Student: A methionine, with its long, greasy side chain, lies in a mostly helical site on a DUF7674 domain-containing protein from Xanthomonas. How does a nanobody meet that site?

The target sequence is: MLSEESKAKIKDFYLVFSMNFPAHKIEESCSYFLPELEGDVPWTLIFSSLGNVVGEEIKSGSFRKRKEIFALIESAMKCGDEGLSTVVATGLLEELYKLAEKDEALMNELLVQLDGESVSYLKGWLEWSGGKWGRTCS

The starting nanobody, numbered sequentially rather than by an antibody scheme, is: EVQLVESGGGVVQPGGSLRLSCVASRIIVSKRVMAWYRQTPGNQRDWLATILSDGSTLYADSVKGRFTVSRDNAKNTVYLQMNSLRPEDTALYYCRDLNGNYWGQGTLVTVSS

Here is the predicted structure of the unmutated complex.
Amino acid sequence: MLSEESKAKIKDFYLVFSMNFPAHKIEESCSYFLPELEGDVPWTLIFSSLGNVVGEEIKSGSFRKRKEIFALIESAMKCGDEGLSTVVATGLLEELYKLAEKDEALMNELLVQLDGESVSYLKGWLEWSGGKWGRTCS
Amino acid sequence: EVQLVESGGGVVQPGGSLRLSCVASRIIVSKRVMAWYRQTPGNQRDWLATILSDGSTLYADSVKGRFTVSRDNAKNTVYLQMNSLRPEDTALYYCRDLNGNYWGQGTLVTVSS
């Protein structure tokens, strides 16, 4: 159960993070639009959809805000709010990594950009699931 | 209807300072994610700074250390303190409520020698 403080931090993070992407792509992929939703928002699903937007934009080759978005991710992982860090980790990070397992260029970008707590989380998750850090499917 | 009204723009010499204000109506700024942007002719709006509902702040690298976003909840106002201004800071500056995607009309800042 998410506290009201965690819900506010998750919503704030979503708004700040999503502003780095074209509005129409956010609308298309993240159908659970925040300003109109209250109560039990399915944040993990929304953040998984957000991971798909990130993957698409990085693969396009024209995305210019890579440093900014990965800094936001790492900040959320370090922030001390377990609700926010869990949603970012299980929704956004896991989905983005799964996409990268299917795309060598995206994996190389993640290996360059991810740091600190984000890497620590993913390595632990991969160990649990039987995966190996940095490996792509041929 | 939500209104965001920016003010405090003007002409200033390089190295100078300005403080922009954004007075909001029909929203409570302390419950919103509020941001400052700027726009030069022919370009899209560039994000500068954000103040979150909990009061924490984020800055674009280009203005970090020179610009400070803050708010006065009693006045329902968001501020942008701009120090060490440079000619490239010349732009139309906008306040934005990210929650509702509302924008002000902008206030012009000109930095010229």

Tutor: All structures and binding effects here are computed, and none is measured. That methionine is target Met19, which lies against binder Trp47 and Leu98. In the binder's CDR2 loop, Ser53 hydrogen-bonds to target Asp12, and Asp54 forms a salt bridge with target Lys9.

Student: What does p.Leu98Val do in the binder's CDR3?

Tutor: It comes out ahead in the prediction and becomes the working design. Leucine touches target Leu15 and Met19, whereas the shorter valine keeps only Met19. Meanwhile binder Leu52 gains contact with target Val16, so the smaller side chain may let CDR2 settle better.

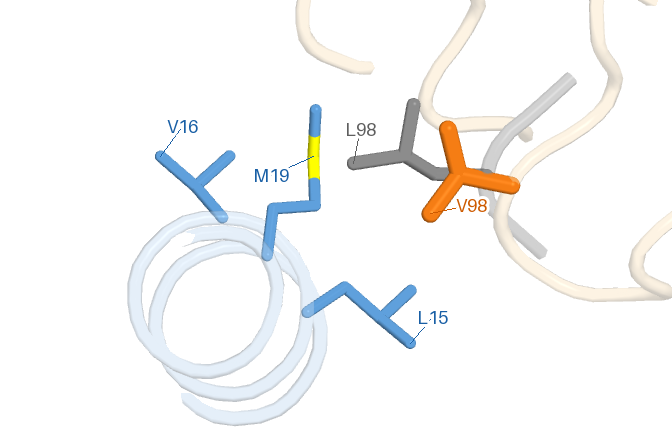
Here p.Leu98Val has its old side chain in gray and its new one in orange, with target Leu15, Val16 and Met19 in blue. Dashes in these pictures mark polar contacts in a single prediction; the discussion ignores those that don't recur across predictions.

Student: And p.Ser56Thr in CDR2?

Tutor: That mutant scores far below the working design and is dropped. Ser56 has no steady partner on the target, yet with threonine the binder cannot be placed reliably. The contacts do not explain this.

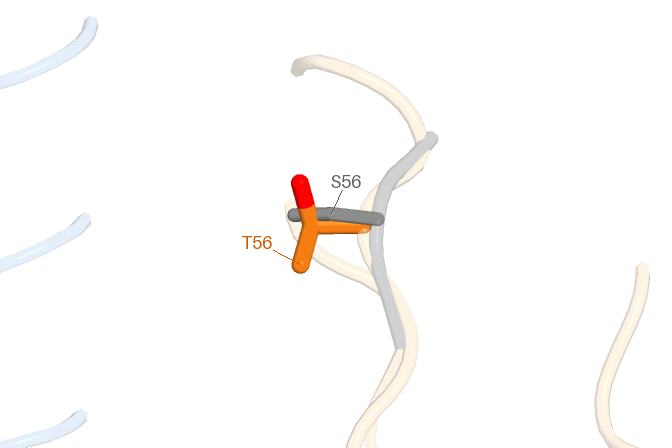
The p.Ser56Thr mutant is overlaid on the earlier pose, with no target residue near enough to draw.

Student: What about p.Asn99Trp in CDR3?

Tutor: It comes out far behind, so asparagine stays. Asn99 rests against target Leu15, while the mutant has no dependable pose. The bulky indole ring may be hard to accommodate there.

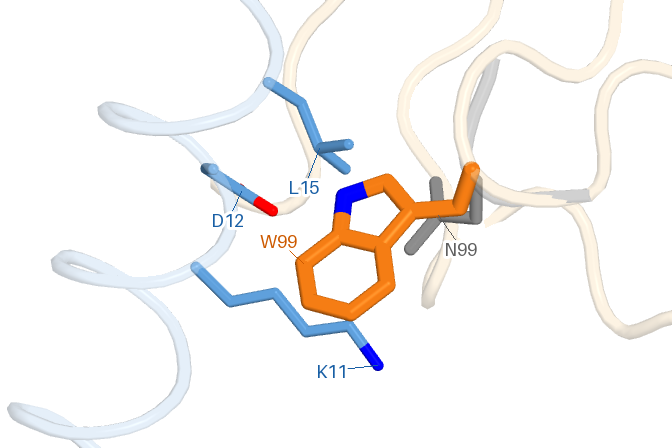
The p.Asn99Trp mutant is overlaid on the earlier pose, with target Lys11, Asp12 and Leu15.

Student: How does p.Thr50Leu fare in CDR2?

Tutor: It scores far below the working design and is set aside. Thr50 only grazes target Val16 and Met19. Leucine seems a chemical match for these nonpolar neighbours, but in this background the binder's placement becomes uncertain, for no reason evident in the contacts.

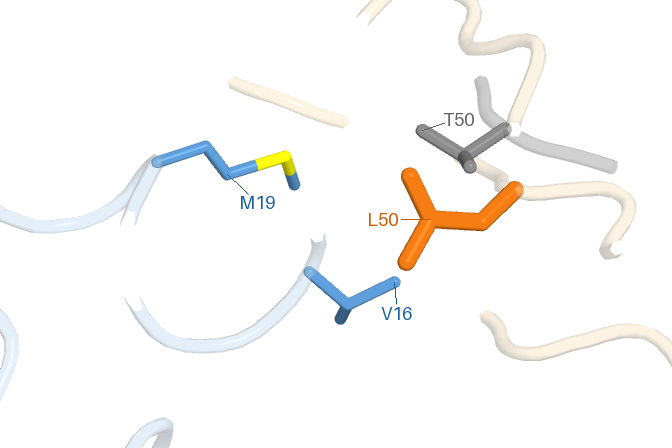
Replacement p.Thr50Leu appears with target Val16 and Met19.

Student: And p.Asp54Arg in the same loop?

Tutor: The prediction puts it far behind, and Asp54 stays. The salt bridge to target Lys9 disappears, and the binder sits differently, with arginine just brushing target Glu82. A positive charge probably suits the lysine's neighbourhood poorly.

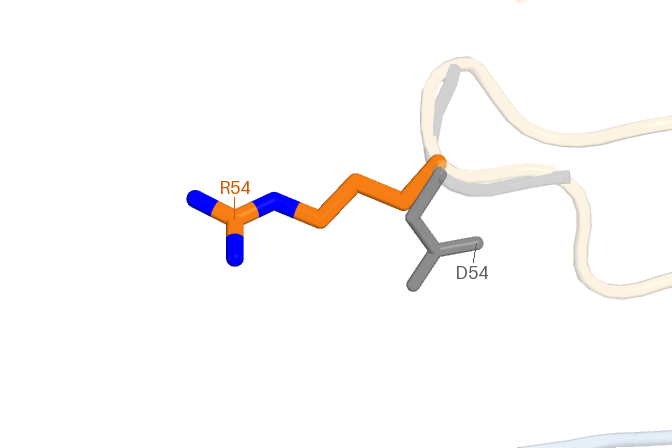
For p.Asp54Arg, the old binder is overlaid on the new pose, with no target residue near enough to draw.

Student: What if p.Val33Phe in CDR1 joins p.Arg96Leu and p.Asn99Ile in CDR3?

Tutor: Together they score far below the working design, and none is kept. Beforehand, binder Val33 touches target Asp12 and Leu15, Arg96 skims target Met19, and Asn99 meets target Leu15. Afterwards no convincing arrangement emerges. Crowding by phenylalanine is possible, but the replacements cannot be judged separately.

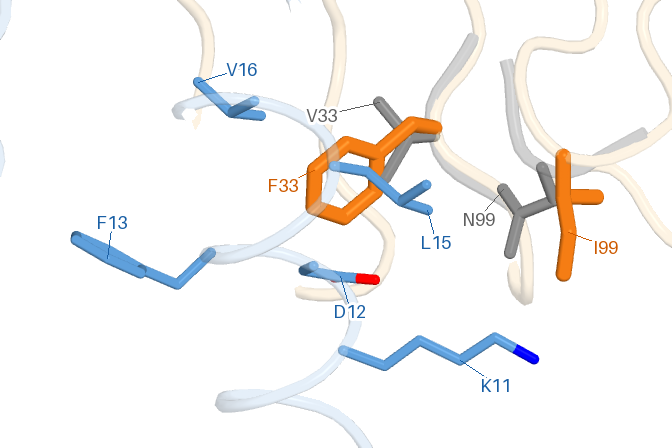
Replacements p.Val33Phe and p.Asn99Ile are overlaid on the earlier pose, with target Lys11, Asp12, Phe13, Leu15 and Val16.

Student: How about p.Thr50Ile, p.Leu52Phe and p.Asn99Glu?

Tutor: This mutant comes out far behind and is discarded. In the working design, Thr50 lightly touches target Val16 and Met19, Leu52 lies against target Asp12 and Val16, and Asn99 against target Leu15. The mutant's pose is too uncertain to read. Extra bulk in CDR2 or a charge beside leucine could each contribute.

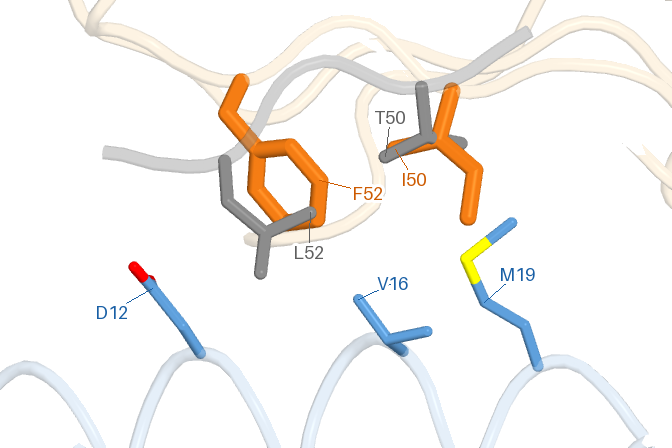
Replacements p.Leu52Phe and p.Thr50Ile appear with target Asp12, Val16 and Met19.

Student: What happens with p.Thr50Leu, p.Val98Met and p.Gly100Ser?

Tutor: The mutant comes out far ahead in the prediction, and all three enter the working design. Binder Leu50 presses on target Val16, which threonine only grazed. Binder Met98 reaches Val16 while keeping valine's contact with Met19. Ser100, like the glycine before it, has no steady target contact.

The pose also shifts. In the binder's framework, Tyr37 now lies against and hydrogen-bonds to target Glu68, and Gln44 hydrogen-bonds to the backbone of target Arg64. Binder Val33, Trp47 and Leu52 lose touch with target Leu15, Met19 and Val16, respectively.

Since p.Thr50Leu alone falls far behind, its effect appears to depend on its companions. Leucine and flexible methionine may cover the nonpolar patch jointly, but no single replacement can take the credit.

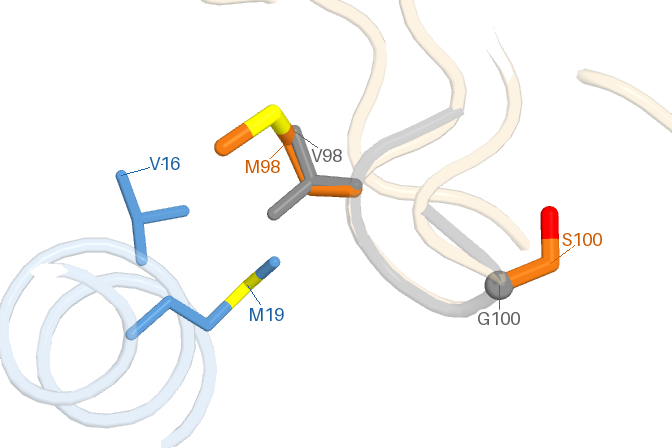
Replacements p.Val98Met and p.Gly100Ser appear with target Val16 and Met19, the old binder overlaid on the new pose.

Student: From there, what do p.Leu50Thr, p.Ser53Arg and p.Met98Phe do?

Tutor: They score far below the new working design, which stands. They alter binder Leu50 on target Val16, Met98 on target Val16 and Met19, and Ser53 with its hydrogen bonds to target Asp12. No reliable placement remains. Arginine could complement aspartate's charge, yet may be too long to substitute for serine, though any of the three could be responsible.

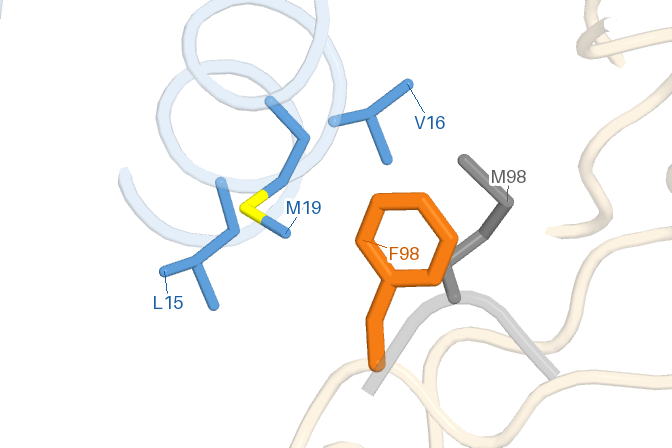
Replacement p.Met98Phe appears with target Leu15, Val16 and Met19.

Student: And p.Asp54Ala by itself?

Tutor: It comes out far behind and is not kept. Asp54 both rests against target Lys9 and pairs with its charge. Alanine cannot form that bridge, and the pose becomes doubtful. Together with the arginine mutant, this suggests that the negative charge matters.

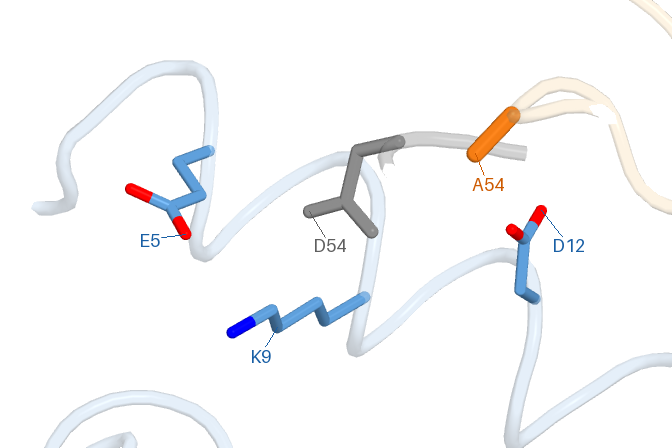
Replacement p.Asp54Ala appears with target Glu5, Lys9 and Asp12.

Student: What about p.Leu50Tyr, p.Ser56Arg and p.Asn99Arg?

Tutor: That combination scores far below the working design and is dropped. Binder Leu50 sits on target Val16, while Ser56 and Asn99 only skim target Lys9 and Leu15, respectively. The mutant finds no trustworthy pose. Tyrosine may crowd the patch, or Arg56 may repel the lysine, but neither effect is isolated.

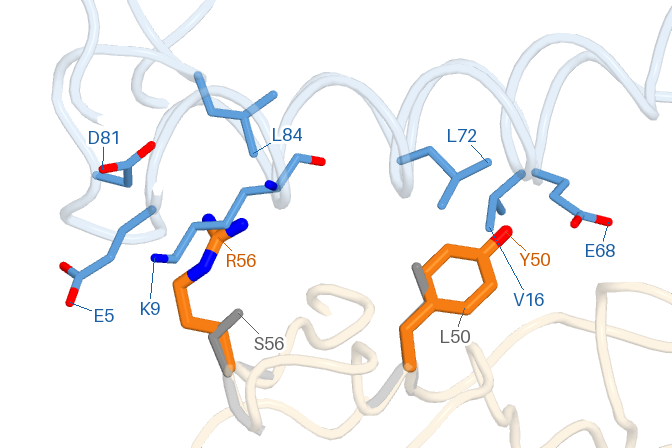
Replacements p.Leu50Tyr and p.Ser56Arg are overlaid on the earlier pose, with target Glu5, Lys9, Val16, Glu68, Leu72, Asp81 and Leu84.

Student: How does p.Leu58Trp in CDR2 compare?

Tutor: It lands far behind in the prediction, so leucine remains. Leu58 nestles against target Phe13, Ser75 and Cys79, whereas the mutant cannot be positioned with confidence. Both side chains are hydrophobic, so size or shape is the likelier problem.

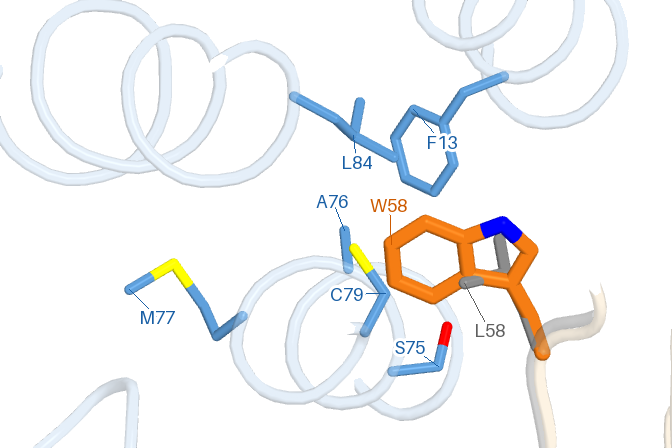
The p.Leu58Trp mutant is overlaid on the earlier pose, with target Phe13, Ser75, Ala76, Met77, Cys79 and Leu84.

Student: And p.Val33Phe with p.Leu52Ile and p.Asn101Ile?

Tutor: They score far below the working design, and none carries forward. Binder Val33 contacts target Asp12 and Val16, Leu52 contacts target Lys9 and Asp12, and Asn101 in CDR3 contacts target Met19. The mutant's interface is unresolved. Both mutants containing Phe33 fare badly, which hints at limited room, but each carries other replacements.

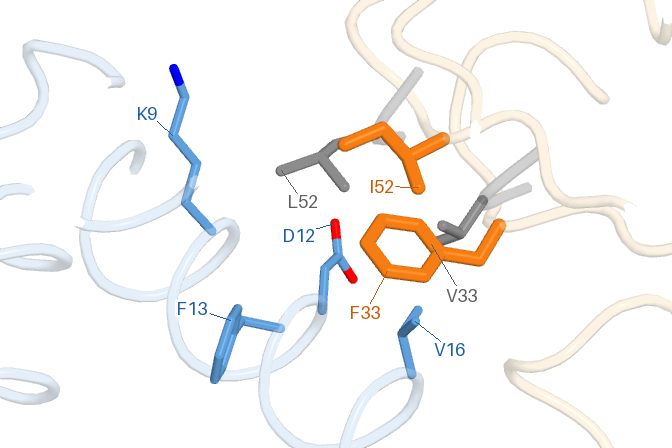
Replacements p.Val33Phe and p.Leu52Ile appear with target Lys9, Asp12, Phe13 and Val16.

Student: What does p.Val33Thr do alone?

Tutor: It comes out far behind, and valine stays. Valine's packing against target Asp12 and Val16 gives way to an uncertain pose. Threonine is nearly the same shape but trades a methyl for a hydroxyl, so this position probably prefers a nonpolar surface.

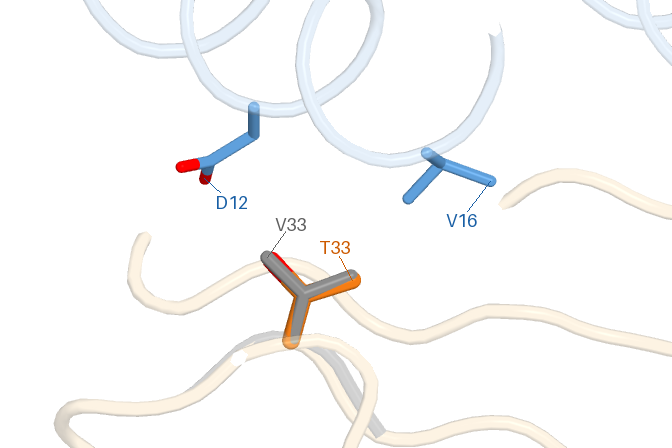
The p.Val33Thr mutant is overlaid on the earlier pose, with target Asp12 and Val16.

Student: What about p.Leu52Phe, p.Ser53Asn and p.Tyr59Asp, all in CDR2?

Tutor: The mutant scores far below the working design and is set aside. Binder Leu52 lies against target Lys9 and Asp12, Ser53 hydrogen-bonds to that aspartate, and Tyr59 just reaches target Ser75. The new contacts cannot be assigned reliably. Larger side chains may disturb the fit around Asp12, although the added charge could also matter.

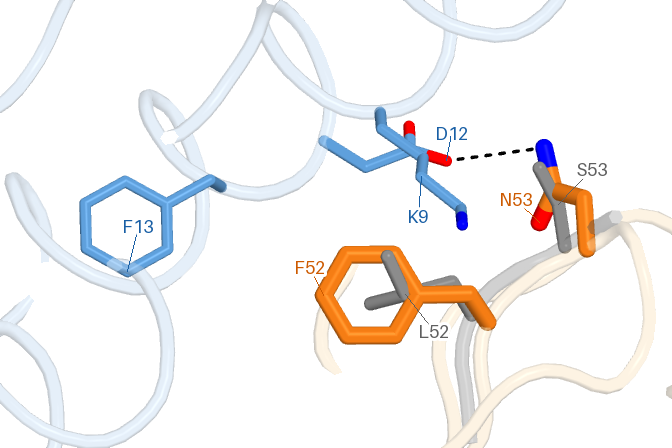
Replacements p.Leu52Phe and p.Ser53Asn appear with target Lys9, Asp12 and Phe13.

Student: Which design is best overall?

Tutor: The one carrying p.Thr50Leu, p.Leu98Met and p.Gly100Ser relative to the start. It scores far above the starting nanobody, and its interface is predicted with confidence.

Its sequence is: EVQLVESGGGVVQPGGSLRLSCVASRIIVSKRVMAWYRQTPGNQRDWLALILSDGSTLYADSVKGRFTVSRDNAKNTVYLQMNSLRPEDTALYYCRDMNSNYWGQGTLVTVSS

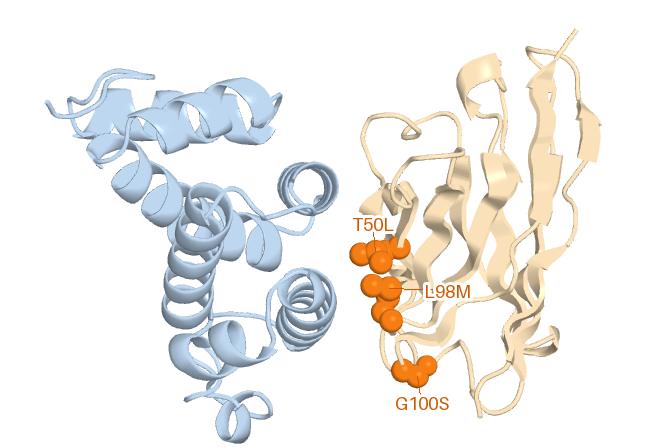
The whole final complex shows the target in pale blue and the binder in pale orange, with side chains that differ from the start as orange spheres.

Student: So what does this target want from a binder?

Tutor: The predictions favor nonpolar, nonaromatic side chains over target Val16 and Met19: binder Val33, plus Leu50 and Met98, which are supported only as a set with Ser100. Alongside these, they favor Leu52 against target Lys9 and Asp12, a small hydrogen-bonding Ser53 at that aspartate, an acidic Asp54 at that lysine, and a medium-sized Leu58 against target Phe13, Ser75 and Cys79.

The framework extends the modelled interface. Binder Trp47 covers target Glu68, Ala71, Leu72 and Ser75. Binder Tyr37 and Gln44 supply hydrogen bonds, while Asp46 and Asp61 form salt bridges with target Lys67 and Lys78, respectively. No mutant tests these framework positions.

The predictions disfavor removing or reversing the charge at binder position 54, polar threonine at 33, and tryptophan at 58 or 99. They also disfavor threonine at 56, so even a position with little target contact is not necessarily free to change.